Biochemist: A serine, set in the motif that typically marks a catalytic nucleophile, lies in the site on this Neisseriaceae esterase. We start with an 84-residue minibinder.

Target: MHLTNTITLNQKTFRVYRADNTPADAPLVLTFLQPHEADALAALLSDGLVLLSADESDWEHSFTPWPAPRVFKKAADFSGGAADYLAWLADVLSDIEGRLNLRPQWRGIAGYSLAGLFAAWCAYQKSPFEKIACISGSLWFDGWTDFAAANAMPKPPQRAYFSIGDTEKNSKNPRMAAVEDNMRFTENLWRGRGIQTAFALNSGSHFHQVPERLAAAVSYLTEAV

Starting binder: MSREEIREELIEFFDDVEDLLEYEDWSGMQGDMKEVEKVRDELAGYVDKLEEFLDDPEKAEIIDEILKDPYYAEVVKRLYKAQI

Structural biologist: Every structure and binding effect we discuss is computed, not measured. The changed residues are the binder's, and the partners they touch are the target's.

Biochemist: What about aspartate in place of Glu51, isoleucine in place of Leu54 and histidine in place of Lys81?

Structural biologist: In helix 2, Glu51 rests against Phe72 and Lys73, with a backbone hydrogen bond and a salt bridge to the latter, while Leu54 touches Lys73 and Lys74. In helix 4, Lys81 meets Ser57's backbone, Trp59 and Glu60. Computed binding goes down sharply. No reliable pose emerges, and no single change can be blamed.

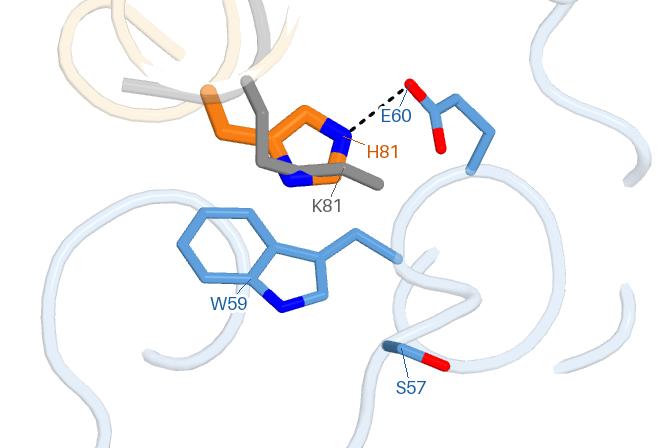
Histidine in place of Lys81 near target Ser57, Trp59 and Glu60, with the old side chain gray, the new orange and target residues blue. Throughout, dashed lines are the polar contacts of just the one model drawn; only those that persist from model to model count as bonds in the text.

Biochemist: And asparagine in place of Lys81, alone?

Structural biologist: Without that lysine's hydrogen bond, packing and salt bridge, the design is a far poorer predicted binder. It docks differently, and Asn81 finds no lasting partner. Length and positive charge probably matter here.

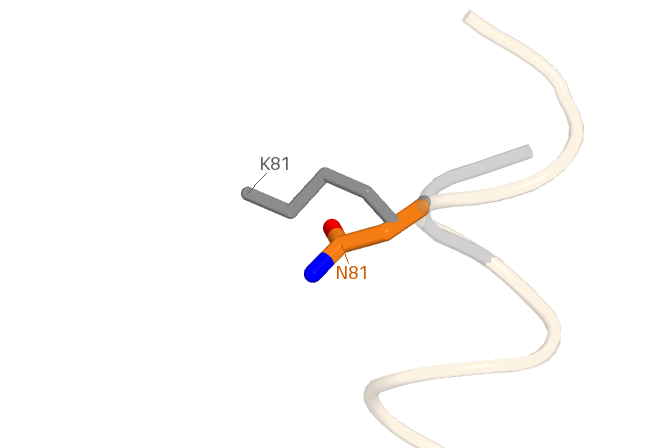
Asparagine in place of Lys81, with the old binder laid onto the new pose.

Biochemist: Glutamate in place of Met29, glutamate in place of Asp41 and arginine in place of Lys81?

Structural biologist: Met29, in helix 1, has no steady partner, Asp41, in helix 2, hydrogen-bonds to Ser205, and Lys81 sits as before. Predicted affinity is higher, so this becomes the parent sequence. Glu29 grazes His36, Glu41 keeps Ser205 and adds Phe207, and Arg81 retains Ser57 and Trp59. Glu41's extra reach may help, but the credit cannot be divided.

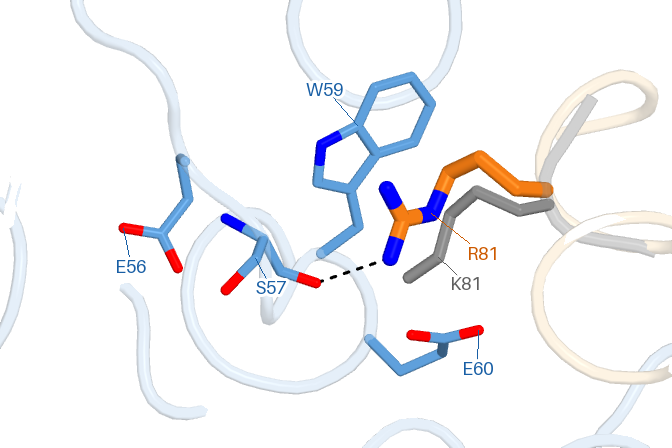
Arginine in place of Lys81, with target Glu56, Ser57, Trp59 and Glu60.

Biochemist: Arginine in place of Glu51?

Structural biologist: That reverses the charge facing Phe72 and Lys73, and the design underperforms badly in silico. The pose shifts and Arg51 holds nothing, plausibly because the lysine repels it.

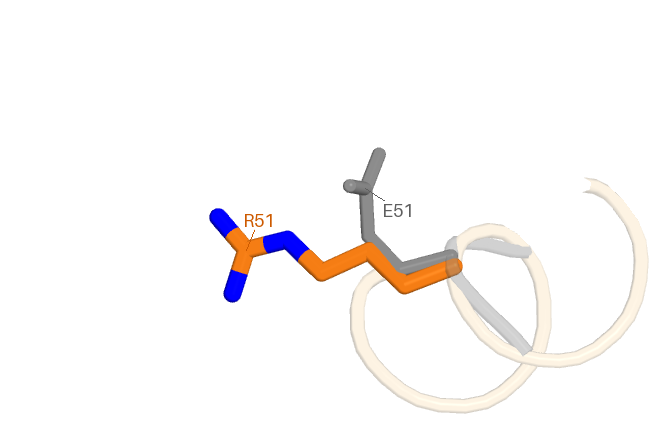
Arginine in place of Glu51, with the old binder laid onto the new pose.

Biochemist: Tryptophan in place of Ala82?

Structural biologist: This helix 4 alanine only brushes His206 and Phe207. Computed binding is about level, and the parent sequence stays. Trp82 reaches Gln34, Glu37, Trp59, Tyr112 and Phe207, but binder Glu51 loses its salt bridge and binder Ile84 its hydrogen bond to Leu114. Gains and losses may cancel.

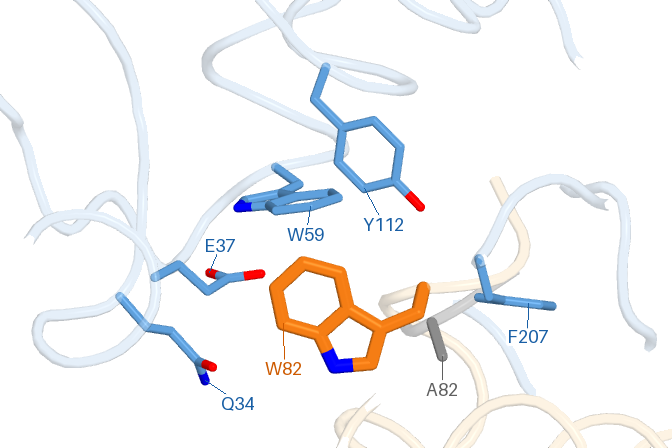
Tryptophan in place of Ala82, with target Gln34, Glu37, Trp59, Tyr112 and Phe207.

Biochemist: Aspartate in place of Val36, glycine in place of Arg40 and tryptophan in place of Asp64?

Structural biologist: In helix 2, Val36 skims His36, while Arg40 engages Gln34 and Phe207 and pairs with the target's Glu37. Asp64, in helix 3, pairs with Lys74. The design is expected to be a much weaker binder. Asp36 hydrogen-bonds to His36, but both salt bridges vanish, and glycine may loosen the helix.

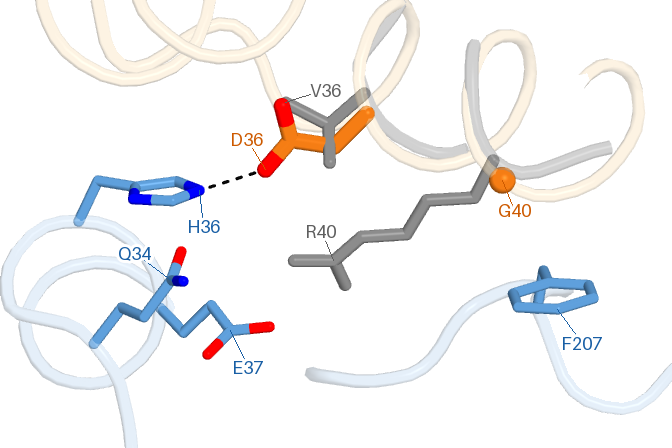
Glycine in place of Arg40 and aspartate in place of Val36, with target Gln34, His36, Glu37 and Phe207.

Biochemist: Arginine in place of Glu29, lysine in place of Glu51 and tryptophan in place of Tyr80?

Structural biologist: Glu29 grazes His36, Glu51 holds Phe72 and Lys73, and Tyr80, in helix 4, lies against Phe72, Lys74 and Ala75. Predicted affinity is far lower. In an altered pose, Arg29 finds Gln34, Glu37 and several aromatics, while Lys51 and Trp80 lose contact. The new partners apparently cannot replace that grip.

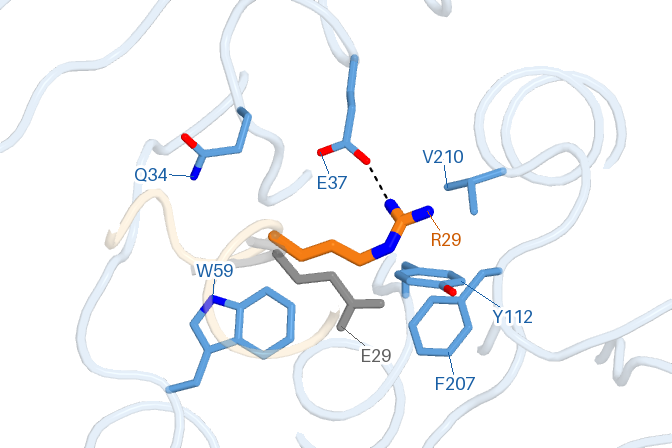
Arginine in place of Glu29, with the old binder laid onto the new pose, and target Gln34, Glu37, Trp59 and Phe207.

Biochemist: Serine in place of Ile84?

Structural biologist: This terminal residue nestles against Glu60 and Trp140, its backbone hydrogen-bonding to Leu114, Ser138 and the motif serine, Ser113. Computed binding drops steeply, with no convincing pose. Serine has the same backbone, so hydrophobic bulk probably seats the terminus.

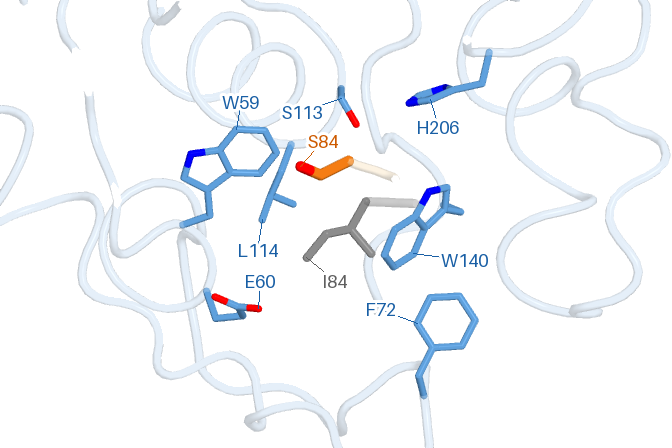
Serine in place of Ile84, laid onto the earlier pose, with target Glu60, Ser113, Leu114 and Trp140.

Biochemist: Methionine in place of Leu67?

Structural biologist: Leu67, in helix 3, leans on Lys74. Predicted affinity hardly moves, and the change is not kept. Methionine makes the same contact, so either seems to suit the lysine's hydrocarbon stem.

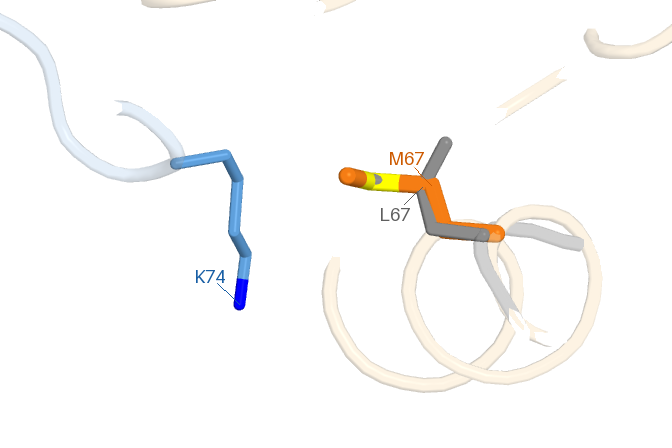
Methionine in place of Leu67, with target Lys74.

Biochemist: Glutamate in place of Arg40, alanine in place of Glu51 and methionine in place of Ile84?

Structural biologist: These hold the target's Glu37, Lys73 and Ser113, respectively, among others. The result is a much poorer predicted binder, lacking a dependable pose. Acid facing acid at position 40 could contribute, but any of the three might be responsible.

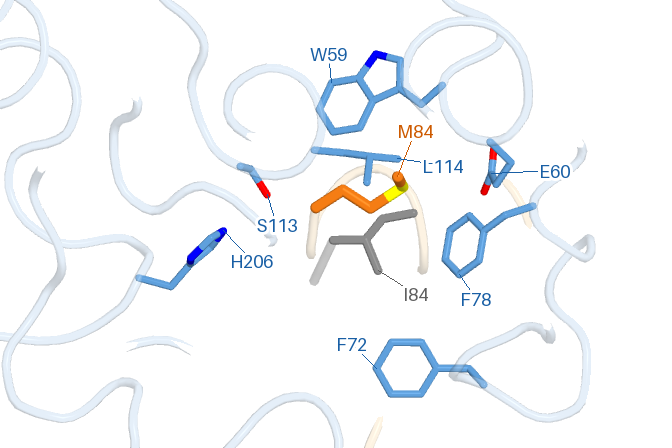
Methionine in place of Ile84, laid onto the earlier pose, with target Trp59, Glu60, Phe72 and Ser113.

Biochemist: Leucine in place of Lys77?

Structural biologist: Lys77, in helix 4, scarcely reaches Ser57. Computed binding falls a long way, and no trustworthy pose remains. So faint a contact does not explain that.

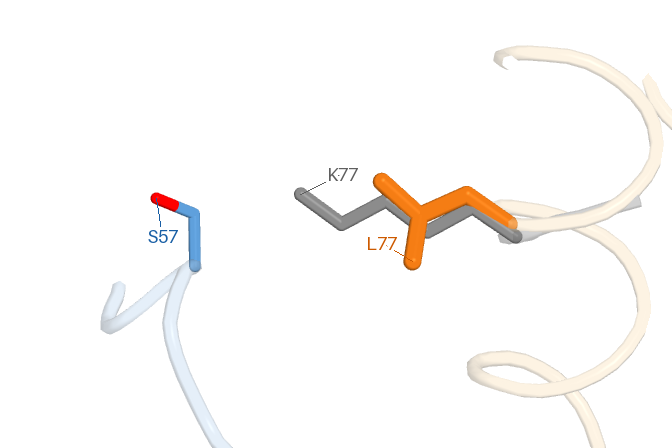
Leucine in place of Lys77, laid onto the earlier pose, with target Ser57.

Biochemist: Methionine in place of Gln83?

Structural biologist: Gln83, in helix 4, touches Phe72. The design outperforms in silico and becomes the parent sequence. Met83 contacts both Phe72 and Phe207, and binder Ala44 also meets Phe207, although binder Ile84 loses Ser138 and Trp140. A flexible, nonpolar chain likely suits the two rings.

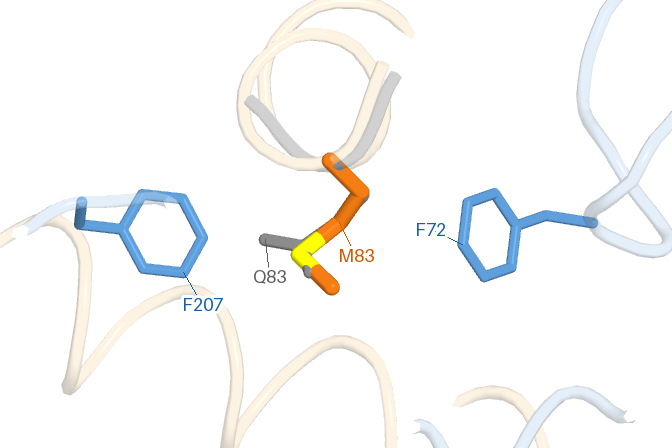
Methionine in place of Gln83, with target Phe72 and Phe207.

Biochemist: Proline in place of Glu51?

Structural biologist: Glu51 still holds Phe72 and Lys73. Predicted affinity is much lower. Pro51 makes no lasting contact, and binder Tyr80 loses its hydrogen bond to Lys74's backbone. Proline cannot mimic glutamate's bonding and may distort the helix.

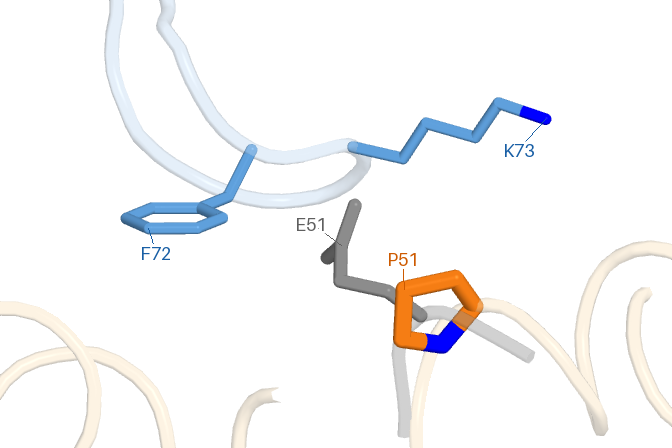
Proline in place of Glu51, with target Phe72 and Lys73.

Biochemist: Arginine in place of Glu51, leucine in place of Arg81 and threonine in place of Ile84?

Structural biologist: Glu51 grips Phe72 and Lys73, Arg81 meets Ser57, Trp59 and Glu60, and Ile84 touches Glu60, Ser113 and Leu114. This is expected to be a far weaker binder, with no settled pose. Arg51 was costly alone, so the other two cannot be judged.

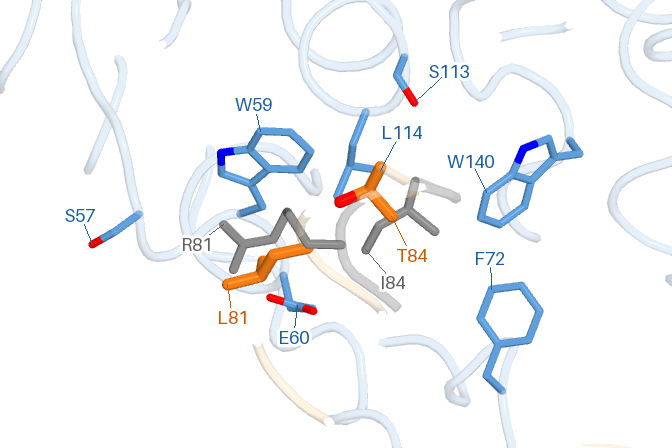
Threonine in place of Ile84 and leucine in place of Arg81, laid onto the earlier pose, with target Ser57, Trp59, Glu60 and Ser113.

Biochemist: Alanine in place of Leu54?

Structural biologist: Leu54 lies against Lys73 and Lys74. Computed binding goes up, giving a new parent sequence. Alanine keeps both contacts, binder Ala60 and Ile63 now meet Lys74, and binder Lys77 hydrogen-bonds to Ser57's backbone. The binder's Glu51 and Arg81 lose their salt bridges, and its Leu67 leaves Lys74. Less bulk perhaps lets the target's loop settle closer.

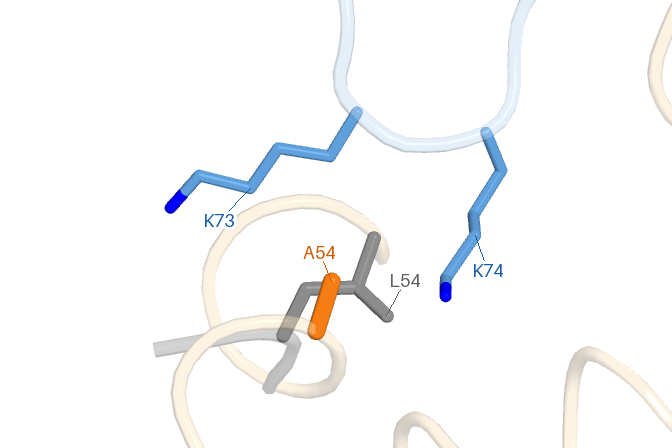
Alanine in place of Leu54, with target Lys73 and Lys74.

Biochemist: Lysine in place of Arg81?

Structural biologist: Arg81 hydrogen-bonds to Ser57's backbone and rests on Trp59. Predicted affinity is essentially unchanged, so arginine stays. Lysine keeps Trp59 and bonds to Glu56's backbone instead, suggesting that either long, basic chain serves.

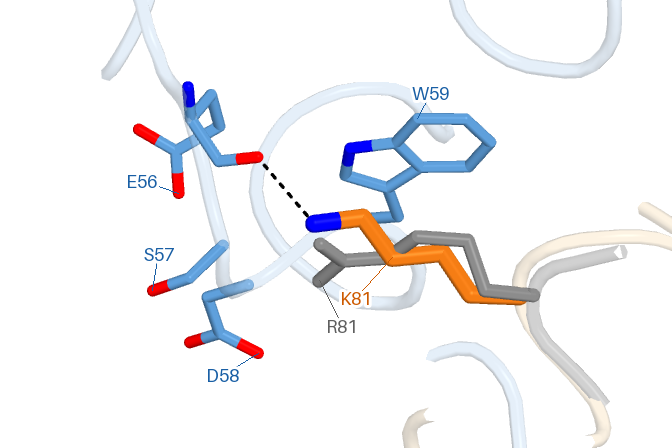
Lysine in place of Arg81, with target Glu56, Ser57, Asp58 and Trp59.

Biochemist: Alanine in place of Val47?

Structural biologist: Val47, in helix 2, touches Phe72. The design performs comparably in silico and is not adopted. That contact disappears, as do hydrogen bonds from binder Lys77 and Tyr80, so these seem individually modest contributors.

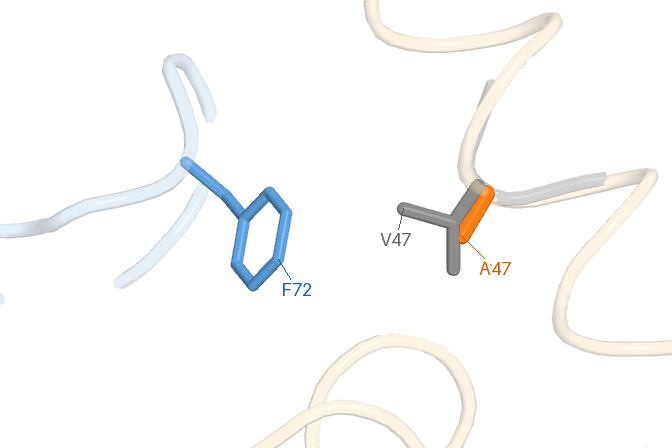
Alanine in place of Val47, with target Phe72.

Biochemist: Which design is best overall?

Structural biologist: The one carrying Glu29, Glu41, Ala54, Arg81 and Met83. It is a far better predicted binder than the start, with a confidently modelled interface.

Final binder: MSREEIREELIEFFDDVEDLLEYEDWSGEQGDMKEVEKVREELAGYVDKLEEFADDPEKAEIIDEILKDPYYAEVVKRLYRAMI

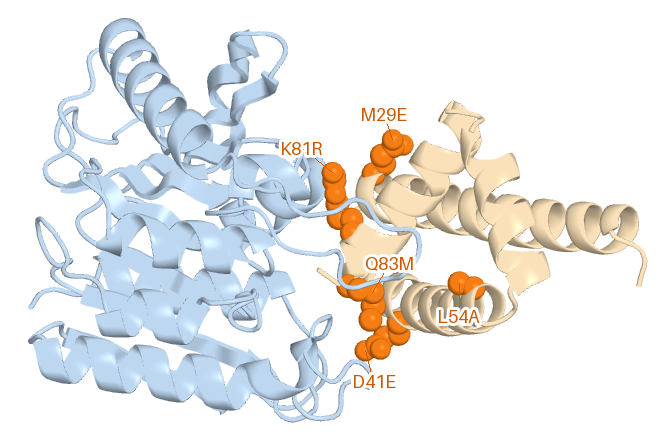
The whole final complex, with the target pale blue, the binder pale orange and side chains that differ from the start as orange spheres.

Biochemist: So what does this target want?

Structural biologist: The predictions favor glutamate at binder position 51 against Phe72 and Lys73, arginine or lysine at 81 along Trp59, and isoleucine at 84 seating the terminus by Ser113. They favor methionine at 83 against the two phenylalanines, a small residue at 54, and keeping lysine at 77. The binder's Arg40, Glu41, Asp64 and Tyr80 make useful-looking contacts, though none is changed alone. Positions 47, 67 and 82 tolerate the substitutions tried. The predictions argue against positive charge or proline at 51, short polar residues at 81 or 84, and leucine at 77.